# An antibody Fv against a TipAS antibiotic-recognition domain

An aspartate sat at the end of the target's last helix, just ahead of two terminal arginines, with a heavy-chain loop of the starting antibody gathered around it. The target was a TipAS antibiotic-recognition domain-containing protein from Eubacteriales.

Target sequence: MKGIVEQTELLTKHLTADLSRDTASPEVQEAVSNLIAFCEENNKGIDMGENYWPFTAESYQSNPIYIEVNDRKYGVGASKFIGNAIKEYIDRR

Starting Fv: VH: EVQLLESGGGLVQPGGSLRLSCAASGFTFSDYSMAWVRQAPGKGLEWVSRIGAYFGTTHYADSVKGRFTISRDNSKNTLYLQMNSLRAEDTAVYYCAGATYGSSSLSKRPPSDLFAHWGQGTLVTVSS VL: DIQMTQSPSSLSASVGDRVTITCRASQSIDKYLAWYQQKPGKAPKLLIYKASTLQTGVPSRFSGSGSGTEFSLTISGLQPDDFATYYCQQDYPEPLTFGQGTKVEIK

This is the structural model for those sequences.
């Protein structure tokens, strides 16, 4: 259980390592794919619903609490970067 | 039966504008990424632009960035391409194409744009 | 950008022949490769995706293979309906790029 939170933070830190990247780039999209796959694998068979990732992406992009927390943790602009990267991932599938 | 029907092509002078439309039927249009692919006379295929299904994210080939705008109206099942500042090298048949990946599990879907559905194309000629 | 190079540019073959068209990517695209058939005056038709998966309704005489940078399309037992131009396409990442095409003509 502790390892899941630590791994999620590692994957998020990797995703946000260079906020100047195009969120649609292969490097960013691979990082997003790894984060999403880890989260889905570690949800213990719970059906997250087809709207989970779209809502999560919107939260990262526009929820003030998400922006404050993630920008403090991963750098200014990180929350919107994560949100946009997830949106690109969803629109490519 | 899936159908895509392009319209709005024609003859236009360099620097002019055209708006292409693509009417879609026979599938749930709002579930699909859509694209424009063009083919100059006697030449191969060139991807022009795509628009995502859920969020409407847009991407363009470098040759058209800043001049072309892709958009969609899901309530009308219609894809659009606004083409501005047209050049002779934009002369081509423009195809509307629909991507086809239908998987409910996001992590299991490949990150790819496959064009399973194509319209018959509309000819755009840019000439003095 | 990833360049896709097809060979040959054209070929002539007889009904019943086995023909192979190759496609080379300038960098690895894993299995993100599609093949299209286009007849004169018609829109392209998707034949194969993920390098080797046949699209619904495509005859089994068509097959695809390869991964990484080298791919092939094979037509086993060429039919009159098969003379057309064939395009490969890398379908990830953007910008999406097509090969220049291979024209298959019947002798």
């Amino acid at each position: 259980m502790k390892g899941i939170v630590e791994q999620t933070e590692l994957l998020t830190k990797h995703l946000t390592a260079d906020l100047s990247r195009d969120t649609a780039s292969p490097e960013v999209q691979e990082a997003v794919s790894n984060l999403i796959a880890f989260c889905e694998e570690n949800n213990k068979g719970i059906d997250m619903g087809e709207n989970y990732w779209p809502f999560t992406a919107e939260s990262y992009q526009s929820n003030p609490i998400y922006i404050e927390v993630n920008d403090r943790k991963y750098g200014v602009g990180a929350s919107k970067f994560i949100g946009n990267a997830i949106k690109e991932y969803i629109d490519r599938r | 039966e899936v159908q895509l029907l392009e319209s709005g092509g024609g003859l236009v002078q360099p620097g002019g504008s055209l708006r292409l439309s693509c009417a879609a039927s026979g599938f749930t249009f709002s579930d699909y990424s859509m694209a424009w692919v063009r083919q100059a006379p006697g030449k191969g295929l060139e991807w022009v632009s795509r628009i995502g299904a859920y969020f409407g994210t847009t991407h363009y080939a470098d040759s058209v960035k800043g001049r072309f705008t892709i958009s969609r109206d899901n309530s009308k099942n219609t894809l659009y391409l606004q083409m501005n500042s047209l050049r002779a090298e934009d002369t081509a048949v423009y195809y509307c194409a629909g991507a086809t990946y239908g998987s409910s599990s996001l992590s299991k879907r490949p990150p790819s744009d496959l064009f399973a559905h194509w319209g018959q194309g509309t000819l755009v000629t840019v000439s003095s | 950008d990833i360049q896709m190079t097809q060979s040959p540019s054209s070929l002539s073959a007889s009904v019943g022949d086995r023909v192979t068209i190759t496609c080379r990517a300038s960098q690895s695209i894993d299995k993100y490769l599609a093949w299209y058939q286009q007849k004169p005056g018609k829109a392209p038709k998707l034949l194969i995706y993920k390098a080797s998966t046949l699209q619904t309704g495509v005859p089994s005489r068509f097959s695809g293979s390869g991964s990484g940078t080298e791919f092939s399309l094979t037509i086993s037992g060429l039919q009159p309906d098969d003379f057309a131009t064939y395009y490969c396409q890398q379908d990830y990442p953007e910008p999406l790029t097509f090969g220049q095409g291979t024209k298959v003509e019947i002798k």

Nobody measured binding here; structures and outcomes alike were computed predictions. Binder residues carry H: or L: for heavy or light chain, target residues have no prefix, and numbering runs sequentially along each chain.

That aspartate, D91, took hydrogen bonds from the CDR-H2 backbone between H:Y54 and H:T57. CDR-H3 lay against A37, E40, Y89, I90 and R93, while CDR-L3 met P26 and R92. Each round was compared with the reference, the best design up to that point.

## Round 1

The variant with F to V at position H:55 and T to K at position H:57 behaved in the prediction as a severely compromised binder. H:F55 had rested against P54, E58, K87, I90 and D91, and H:T57 had hydrogen-bonded to D91. The variant could not be placed reliably, and either mutation could have been responsible.

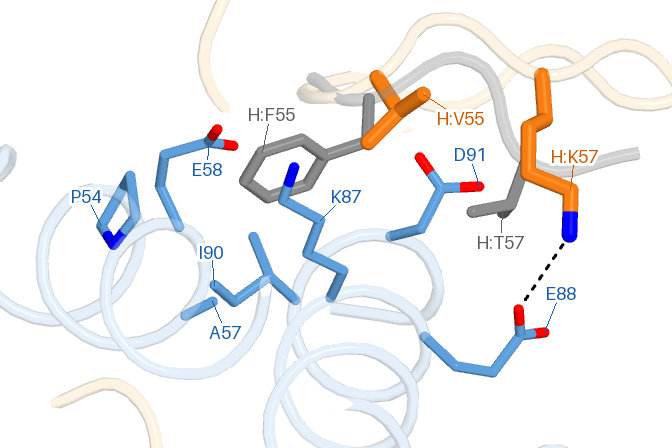
F to V at H:55 and T to K at H:57 near P54, K87 and D91, with old side chains gray, new ones orange and target residues blue. These views use one predicted model apiece and draw its polar contacts as dashes; the discussion ignores those that don't recur across predictions.

## Round 2

Y to R at position H:101 made the Fv a better predicted binder, and the new reference. Both side chains only grazed R93, although H:S105, further along CDR-H3, gained a hydrogen bond to E40. The local contacts did not explain the improvement.

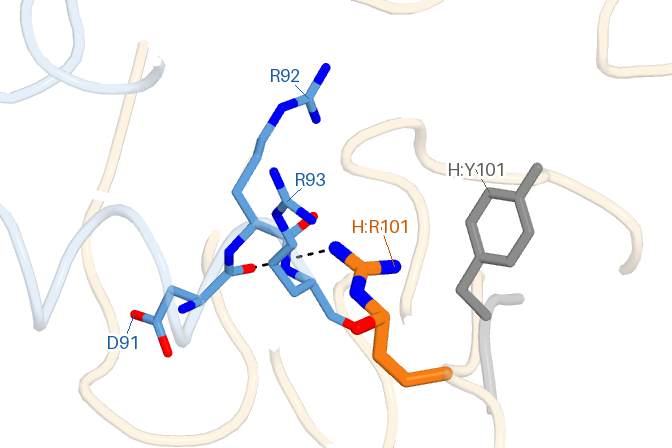
Y to R at H:101, beside D91, R92 and R93.

## Round 3

With S to T at position H:112 and E to Y at position L:94, the target was expected to be held more tightly, and both were kept. L:Y94 gave up the glutamate's salt bridge to R92 for a hydrogen bond, still lay against that arginine, and reached A24. Nearby, L:Y92 gained contact with P26 and a backbone hydrogen bond to R92. H:112 only brushed R92 either way, so I suspected the tyrosine's broader surface, though it was not tested alone.

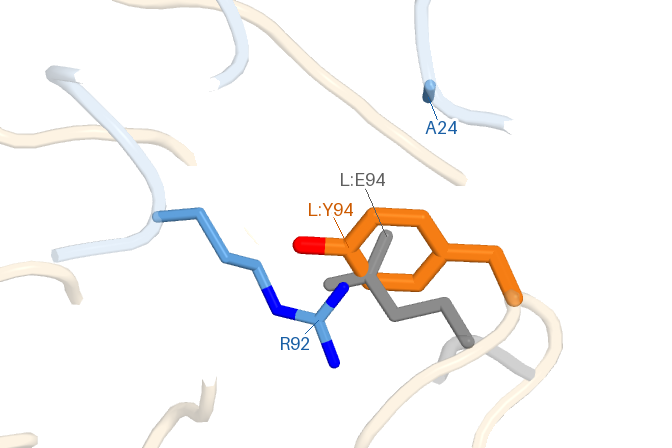
E to Y at L:94, with A24 and R92.

## Round 4

In a word, the prediction for S to N at position H:105, Y to K at position L:92 and L to Y at position L:96 was worse. H:N105 made fuller contact with E40, but neither new light-chain residue engaged the target consistently. L:Y92's hold on P26 and R92 disappeared, as did backbone hydrogen bonds from H:R109 to R93 and L:D91 to R92. Those losses probably outweighed the gain.

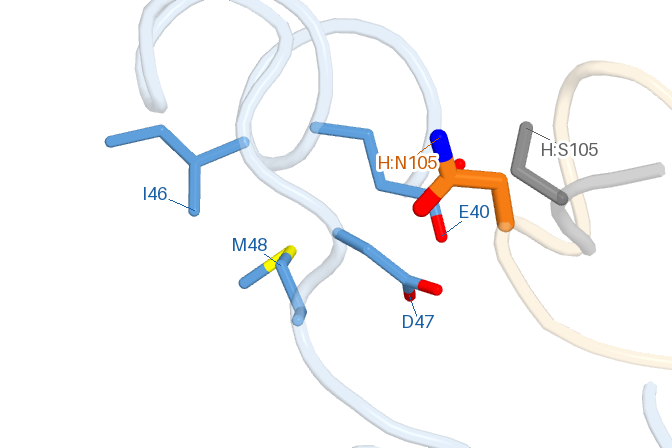
S to N at H:105, near E40, I46, D47 and M48.

## Round 5

The form with Y to W at position H:54 and F to Y at position H:55 performed far worse than the reference in the model. H:W54 kept the tyrosine's contacts, while H:Y55 gained a hydrogen bond to the P54 backbone and lost E58. L:Y94 also left A24. Such modest changes hardly explained so large a drop, though the extra bulk or hydroxyl may have fitted poorly.

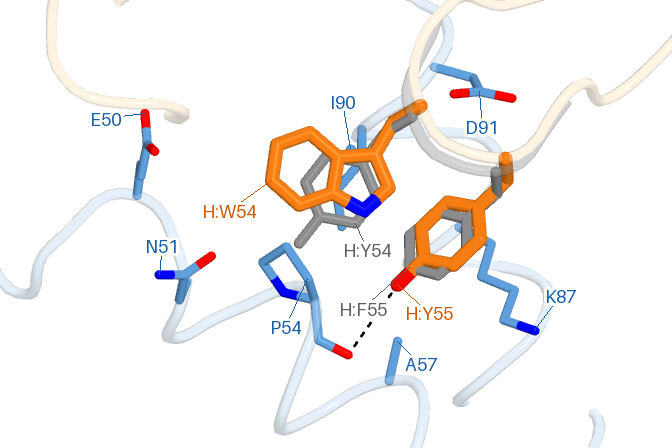
Y to W at H:54 and F to Y at H:55, beside P54, K87, I90 and D91.

## Round 6

For F to V at position H:55 with R to K at position H:109, predicted affinity was greatly diminished. No dependable complex emerged. Valine lacks the reach of the ring that had spanned P54 and I90, and lysine might have disturbed H:R109's contact with R93. The valine, shared with round 1, was the likelier cause.

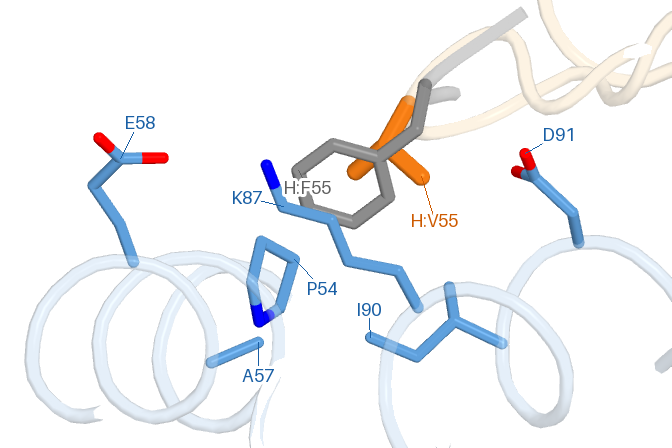
F to V at H:55, among P54, E58, K87 and I90.

## Round 7

The variant with D to E at position L:91 and Y to W at position L:94 was modelled as a compromised binder. L:91 lost its backbone hydrogen bond to R92. The tryptophan still leaned on R92, but without the tyrosine's hydrogen bond or its contact with A24, so a larger ring apparently offered no better fit.

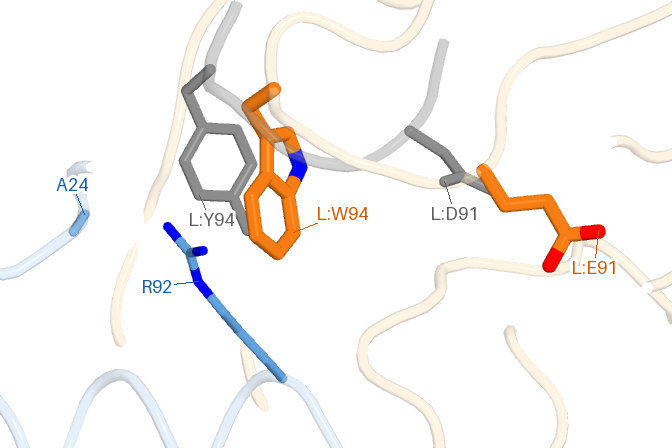
D to E at L:91 and Y to W at L:94, with A24 and R92.

## Round 8

Together, G to N at position H:52, F to V at position H:55 and T to N at position H:57 made predicted binding far worse. H:G52 had sat at the fringe of D91, and the other two had both contacted it closely. With no trustworthy placement of the variant, I could only infer that the loop no longer fitted around the aspartate.

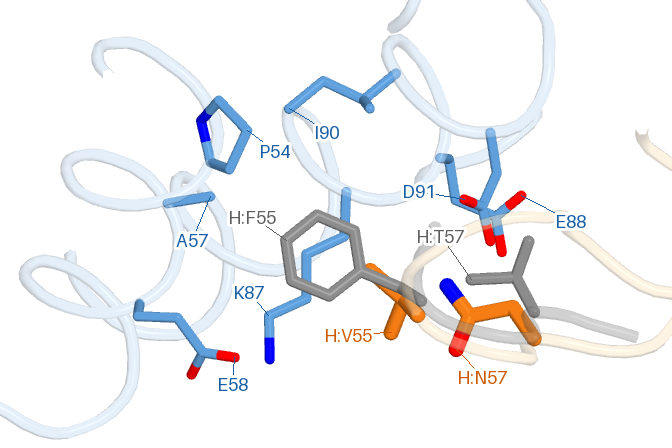
F to V at H:55 and T to N at H:57, laid onto the earlier design's pose near P54, E88 and D91.

## Round 9

With Y to I at position H:54 and T to P at position H:57, the target was expected to be held much more weakly. The binding geometry was uncertain. H:Y54 had covered P54 and I90, and H:T57 had bonded to D91 through both backbone and side chain. Proline has neither an amide hydrogen nor a hydroxyl, which made it a plausible cause.

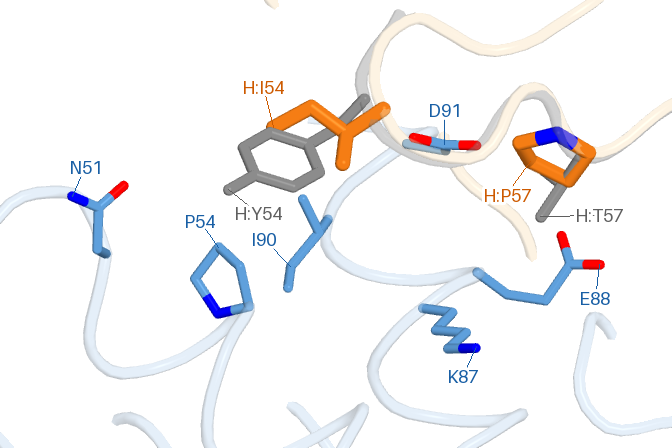
Y to I at H:54 and T to P at H:57, laid onto the earlier design's pose near P54, I90 and D91.

## Round 10

I would sum up the prediction for F to I at position H:55, H to L at position H:59 and L to Y at position L:96 as far worse. Again there was no credible arrangement to inspect. Leucine could not reproduce H:H59's hydrogen bond to E88, and isoleucine offered no flat ring at H:55, while L:L96 had only skimmed R92. Their effects could not be separated.

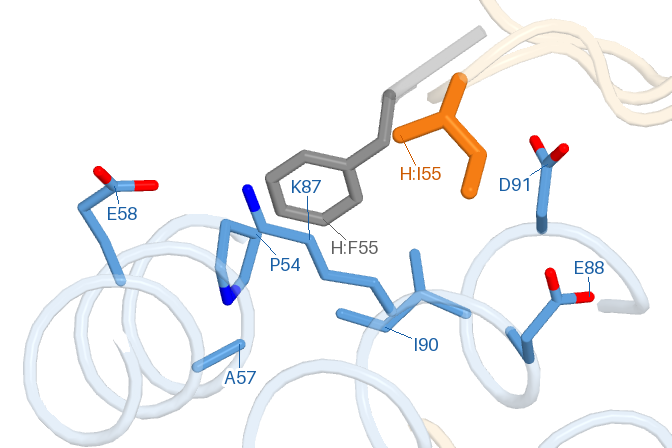
F to I at H:55, among P54, E58, K87 and I90.

## Round 11

The form with P to E at position H:110 and P to K at position H:111 outperformed the reference in the model and replaced it. H:110 stayed marginal to R92 and R93, and H:K111 traded the proline's contact with R93 for an unpromising position near the like-charged R92. However, H:T112 now settled against R92 and bonded to its backbone through both main chain and hydroxyl. Removing the prolines may have freed the loop to make that approach.

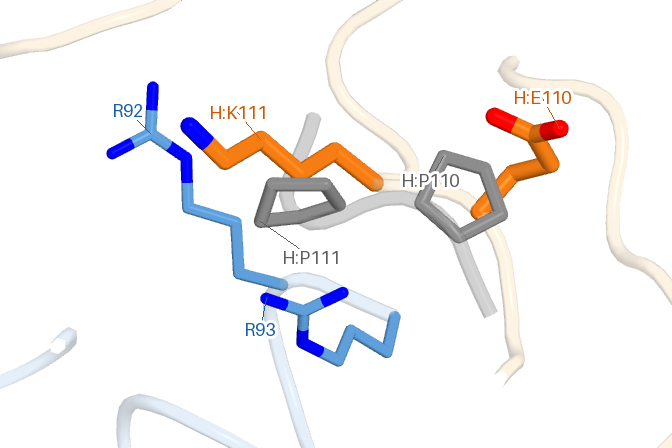
P to E at H:110 and P to K at H:111, beside R92 and R93.

## Round 12

For F to S at position H:55 with Y to T at position L:94, computed affinity fell far below the reference. Small polar residues replaced one ring lying across P54 and I90 and another against A24 and R92. The variant found no convincing position on the target, plausibly because so much packing surface had gone.

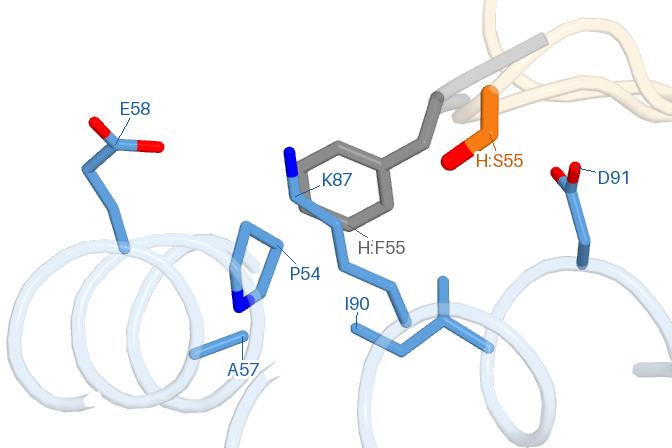
F to S at H:55, near P54, E58, K87 and I90.

## Round 13

The variant with F to S at position H:55, S to T at position H:105 and Y to L at position L:92 behaved as a much poorer binder in the prediction. Contacts at H:105 and L:92 were unchanged. H:S55 found hydrogen bonds to E88 and D91 but left P54, E58 and I90, and the backbones of H:G56 and H:T57 let go of D91. This suggested that the phenyl ring had been holding the loop in register.

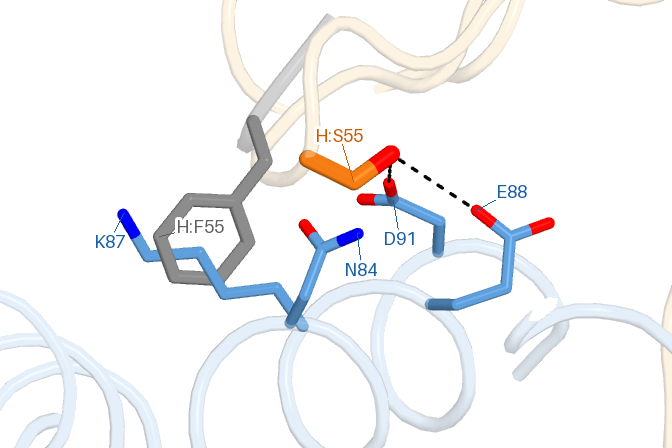
F to S at H:55, with the old binder laid onto the new pose near N84, K87, E88 and D91.

## Round 14

R to Y at position H:101 and Y to E at position L:94, both returns to starting residues, made modelled binding far worse. H:101 still only grazed R93. L:E94 recovered its salt bridge to R92 but lost the ring's packing against A24 and R92, and H:T112's hydrogen bonds to R92 disappeared. Charge pairing apparently could not make up for that fit, although the two reversions were not separated.

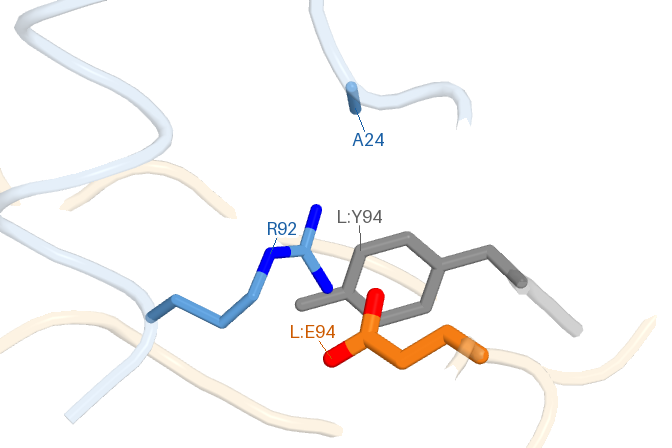
Y to E at L:94, with A24 and R92.

## Round 15

With S to R at position H:104, S to R at position H:105 and D to Y at position L:91, the target was expected to be held more tightly, and this became the reference. H:R105 lay along E40 and formed a salt bridge where serine had scarcely reached, and H:R109 gained one to E50. H:R104 found no lasting partner, and L:Y91 lost the aspartate's backbone hydrogen bond to R92. Added positive charge near the glutamates seemed the best explanation, though no mutation was isolated.

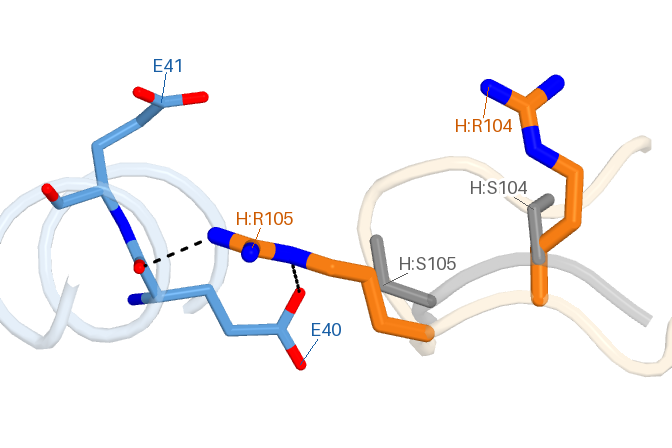
S to R at both H:104 and H:105, near E40 and E41.

## Round 16

In a word, the prediction for Y to I at position H:54 was neutral, and the reference stayed. Isoleucine lost P54 but kept the contact with I90 and the backbone hydrogen bond to D91. This ring therefore seemed dispensable, which pointed further toward the proline in round 9, albeit in a different background.

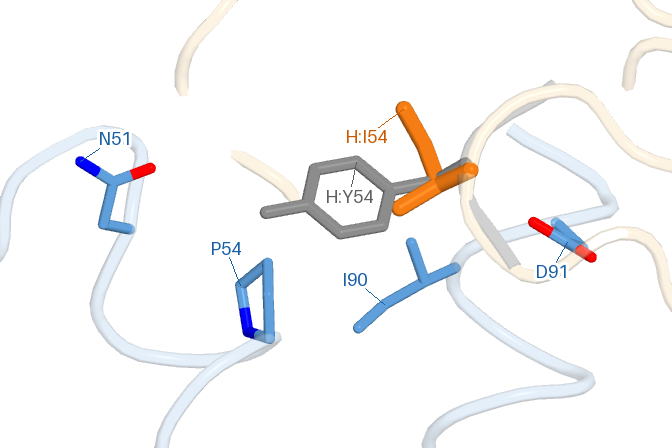
Y to I at H:54, beside N51, P54, I90 and D91.

## Round 17

The form with S to D at position H:107, K to S at position H:108 and T to V at position H:112 performed worse than the reference in the model. H:D107 lost the serine's contact with A37 and hydrogen bonds to E40, perhaps through repulsion, and H:R105 also lost E40. H:S108 exchanged a salt bridge with E41 for backbone hydrogen bonds to Y89 and R93. H:V112 kept the main-chain pairing with R92 but lacked the hydroxyl's bond.

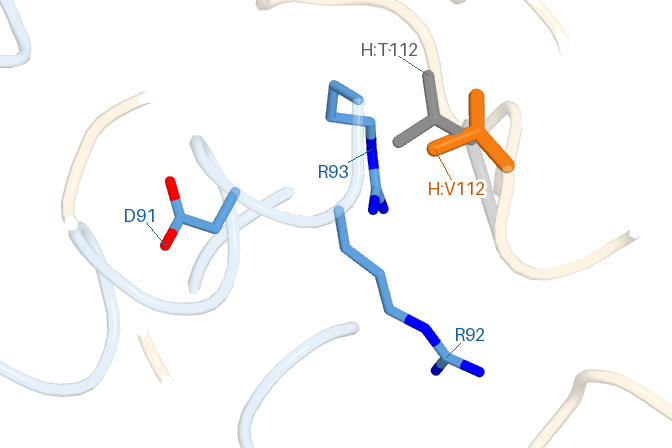
T to V at H:112, beside D91, R92 and R93.

## Round 18

For L to I at position H:106 with T to N at position H:112, predicted affinity was roughly retained, and neither was adopted. H:I106 lost I36 but stayed against W53, Y89 and I90. H:N112 preserved the main-chain pairing with R92 and moved its side-chain hydrogen bond to the R93 backbone. The H:K108 salt bridge to E41 vanished without evident net cost.

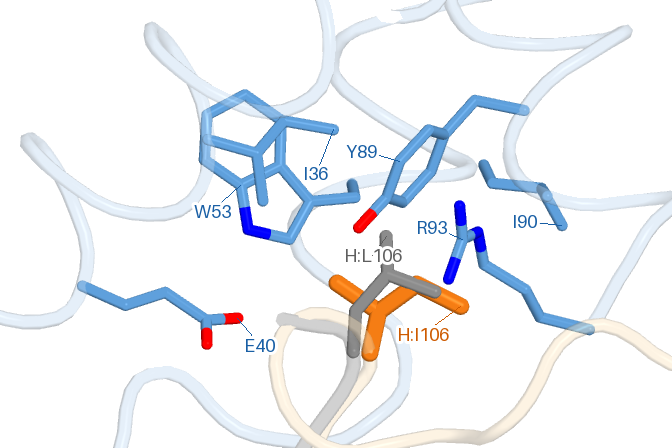
L to I at H:106, among I36, W53, Y89 and I90.

## The final design and what the target wants

The best design came from round 15 and was predicted to be far better than the start. It carried H:R101, H:R104, H:R105, H:E110, H:K111, H:T112, L:Y91 and L:Y94.

Final Fv: VH: EVQLLESGGGLVQPGGSLRLSCAASGFTFSDYSMAWVRQAPGKGLEWVSRIGAYFGTTHYADSVKGRFTISRDNSKNTLYLQMNSLRAEDTAVYYCAGATRGSRRLSKREKTDLFAHWGQGTLVTVSS VL: DIQMTQSPSSLSASVGDRVTITCRASQSIDKYLAWYQQKPGKAPKLLIYKASTLQTGVPSRFSGSGSGTEFSLTISGLQPDDFATYYCQQYYPYPLTFGQGTKVEIK

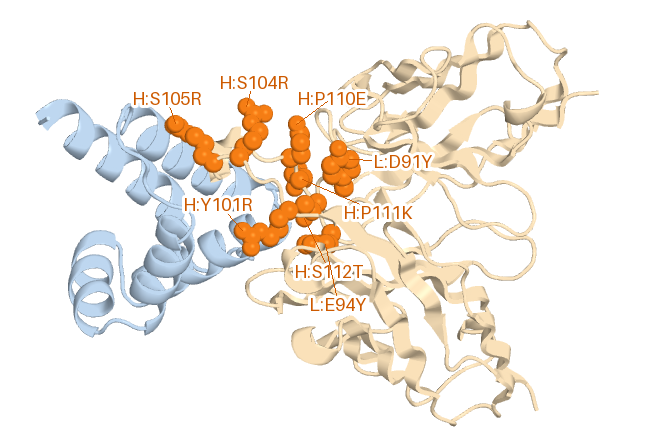
The whole final complex, with the target pale blue, the binder pale orange and side chains that differ from the start as orange spheres.

The predictions favored an intact CDR-H2 backbone around D91, with phenylalanine at H:55 spanning P54, K87 and I90, and threonine at H:57 adding its hydroxyl. Every variant that changed either fared far worse, though always alongside other mutations. H:54 accepted tyrosine or isoleucine against I90.

In CDR-H3, they favored leucine or isoleucine at H:106 against W53, Y89 and I90, serine at H:107, and basic residues at H:101, H:105, H:108 and H:109 facing E40, E41 and E50. The terminal arginines were best served by packing and backbone hydrogen bonds, with tyrosines at L:92 and L:94, a small polar residue at H:112, and no prolines just before it.

The changes to avoid, on these predictions, were replacing the H:55 ring, putting proline into the loop around D91, placing an acid beside E40, and giving up the L:94 tyrosine merely to pair a charge with R92.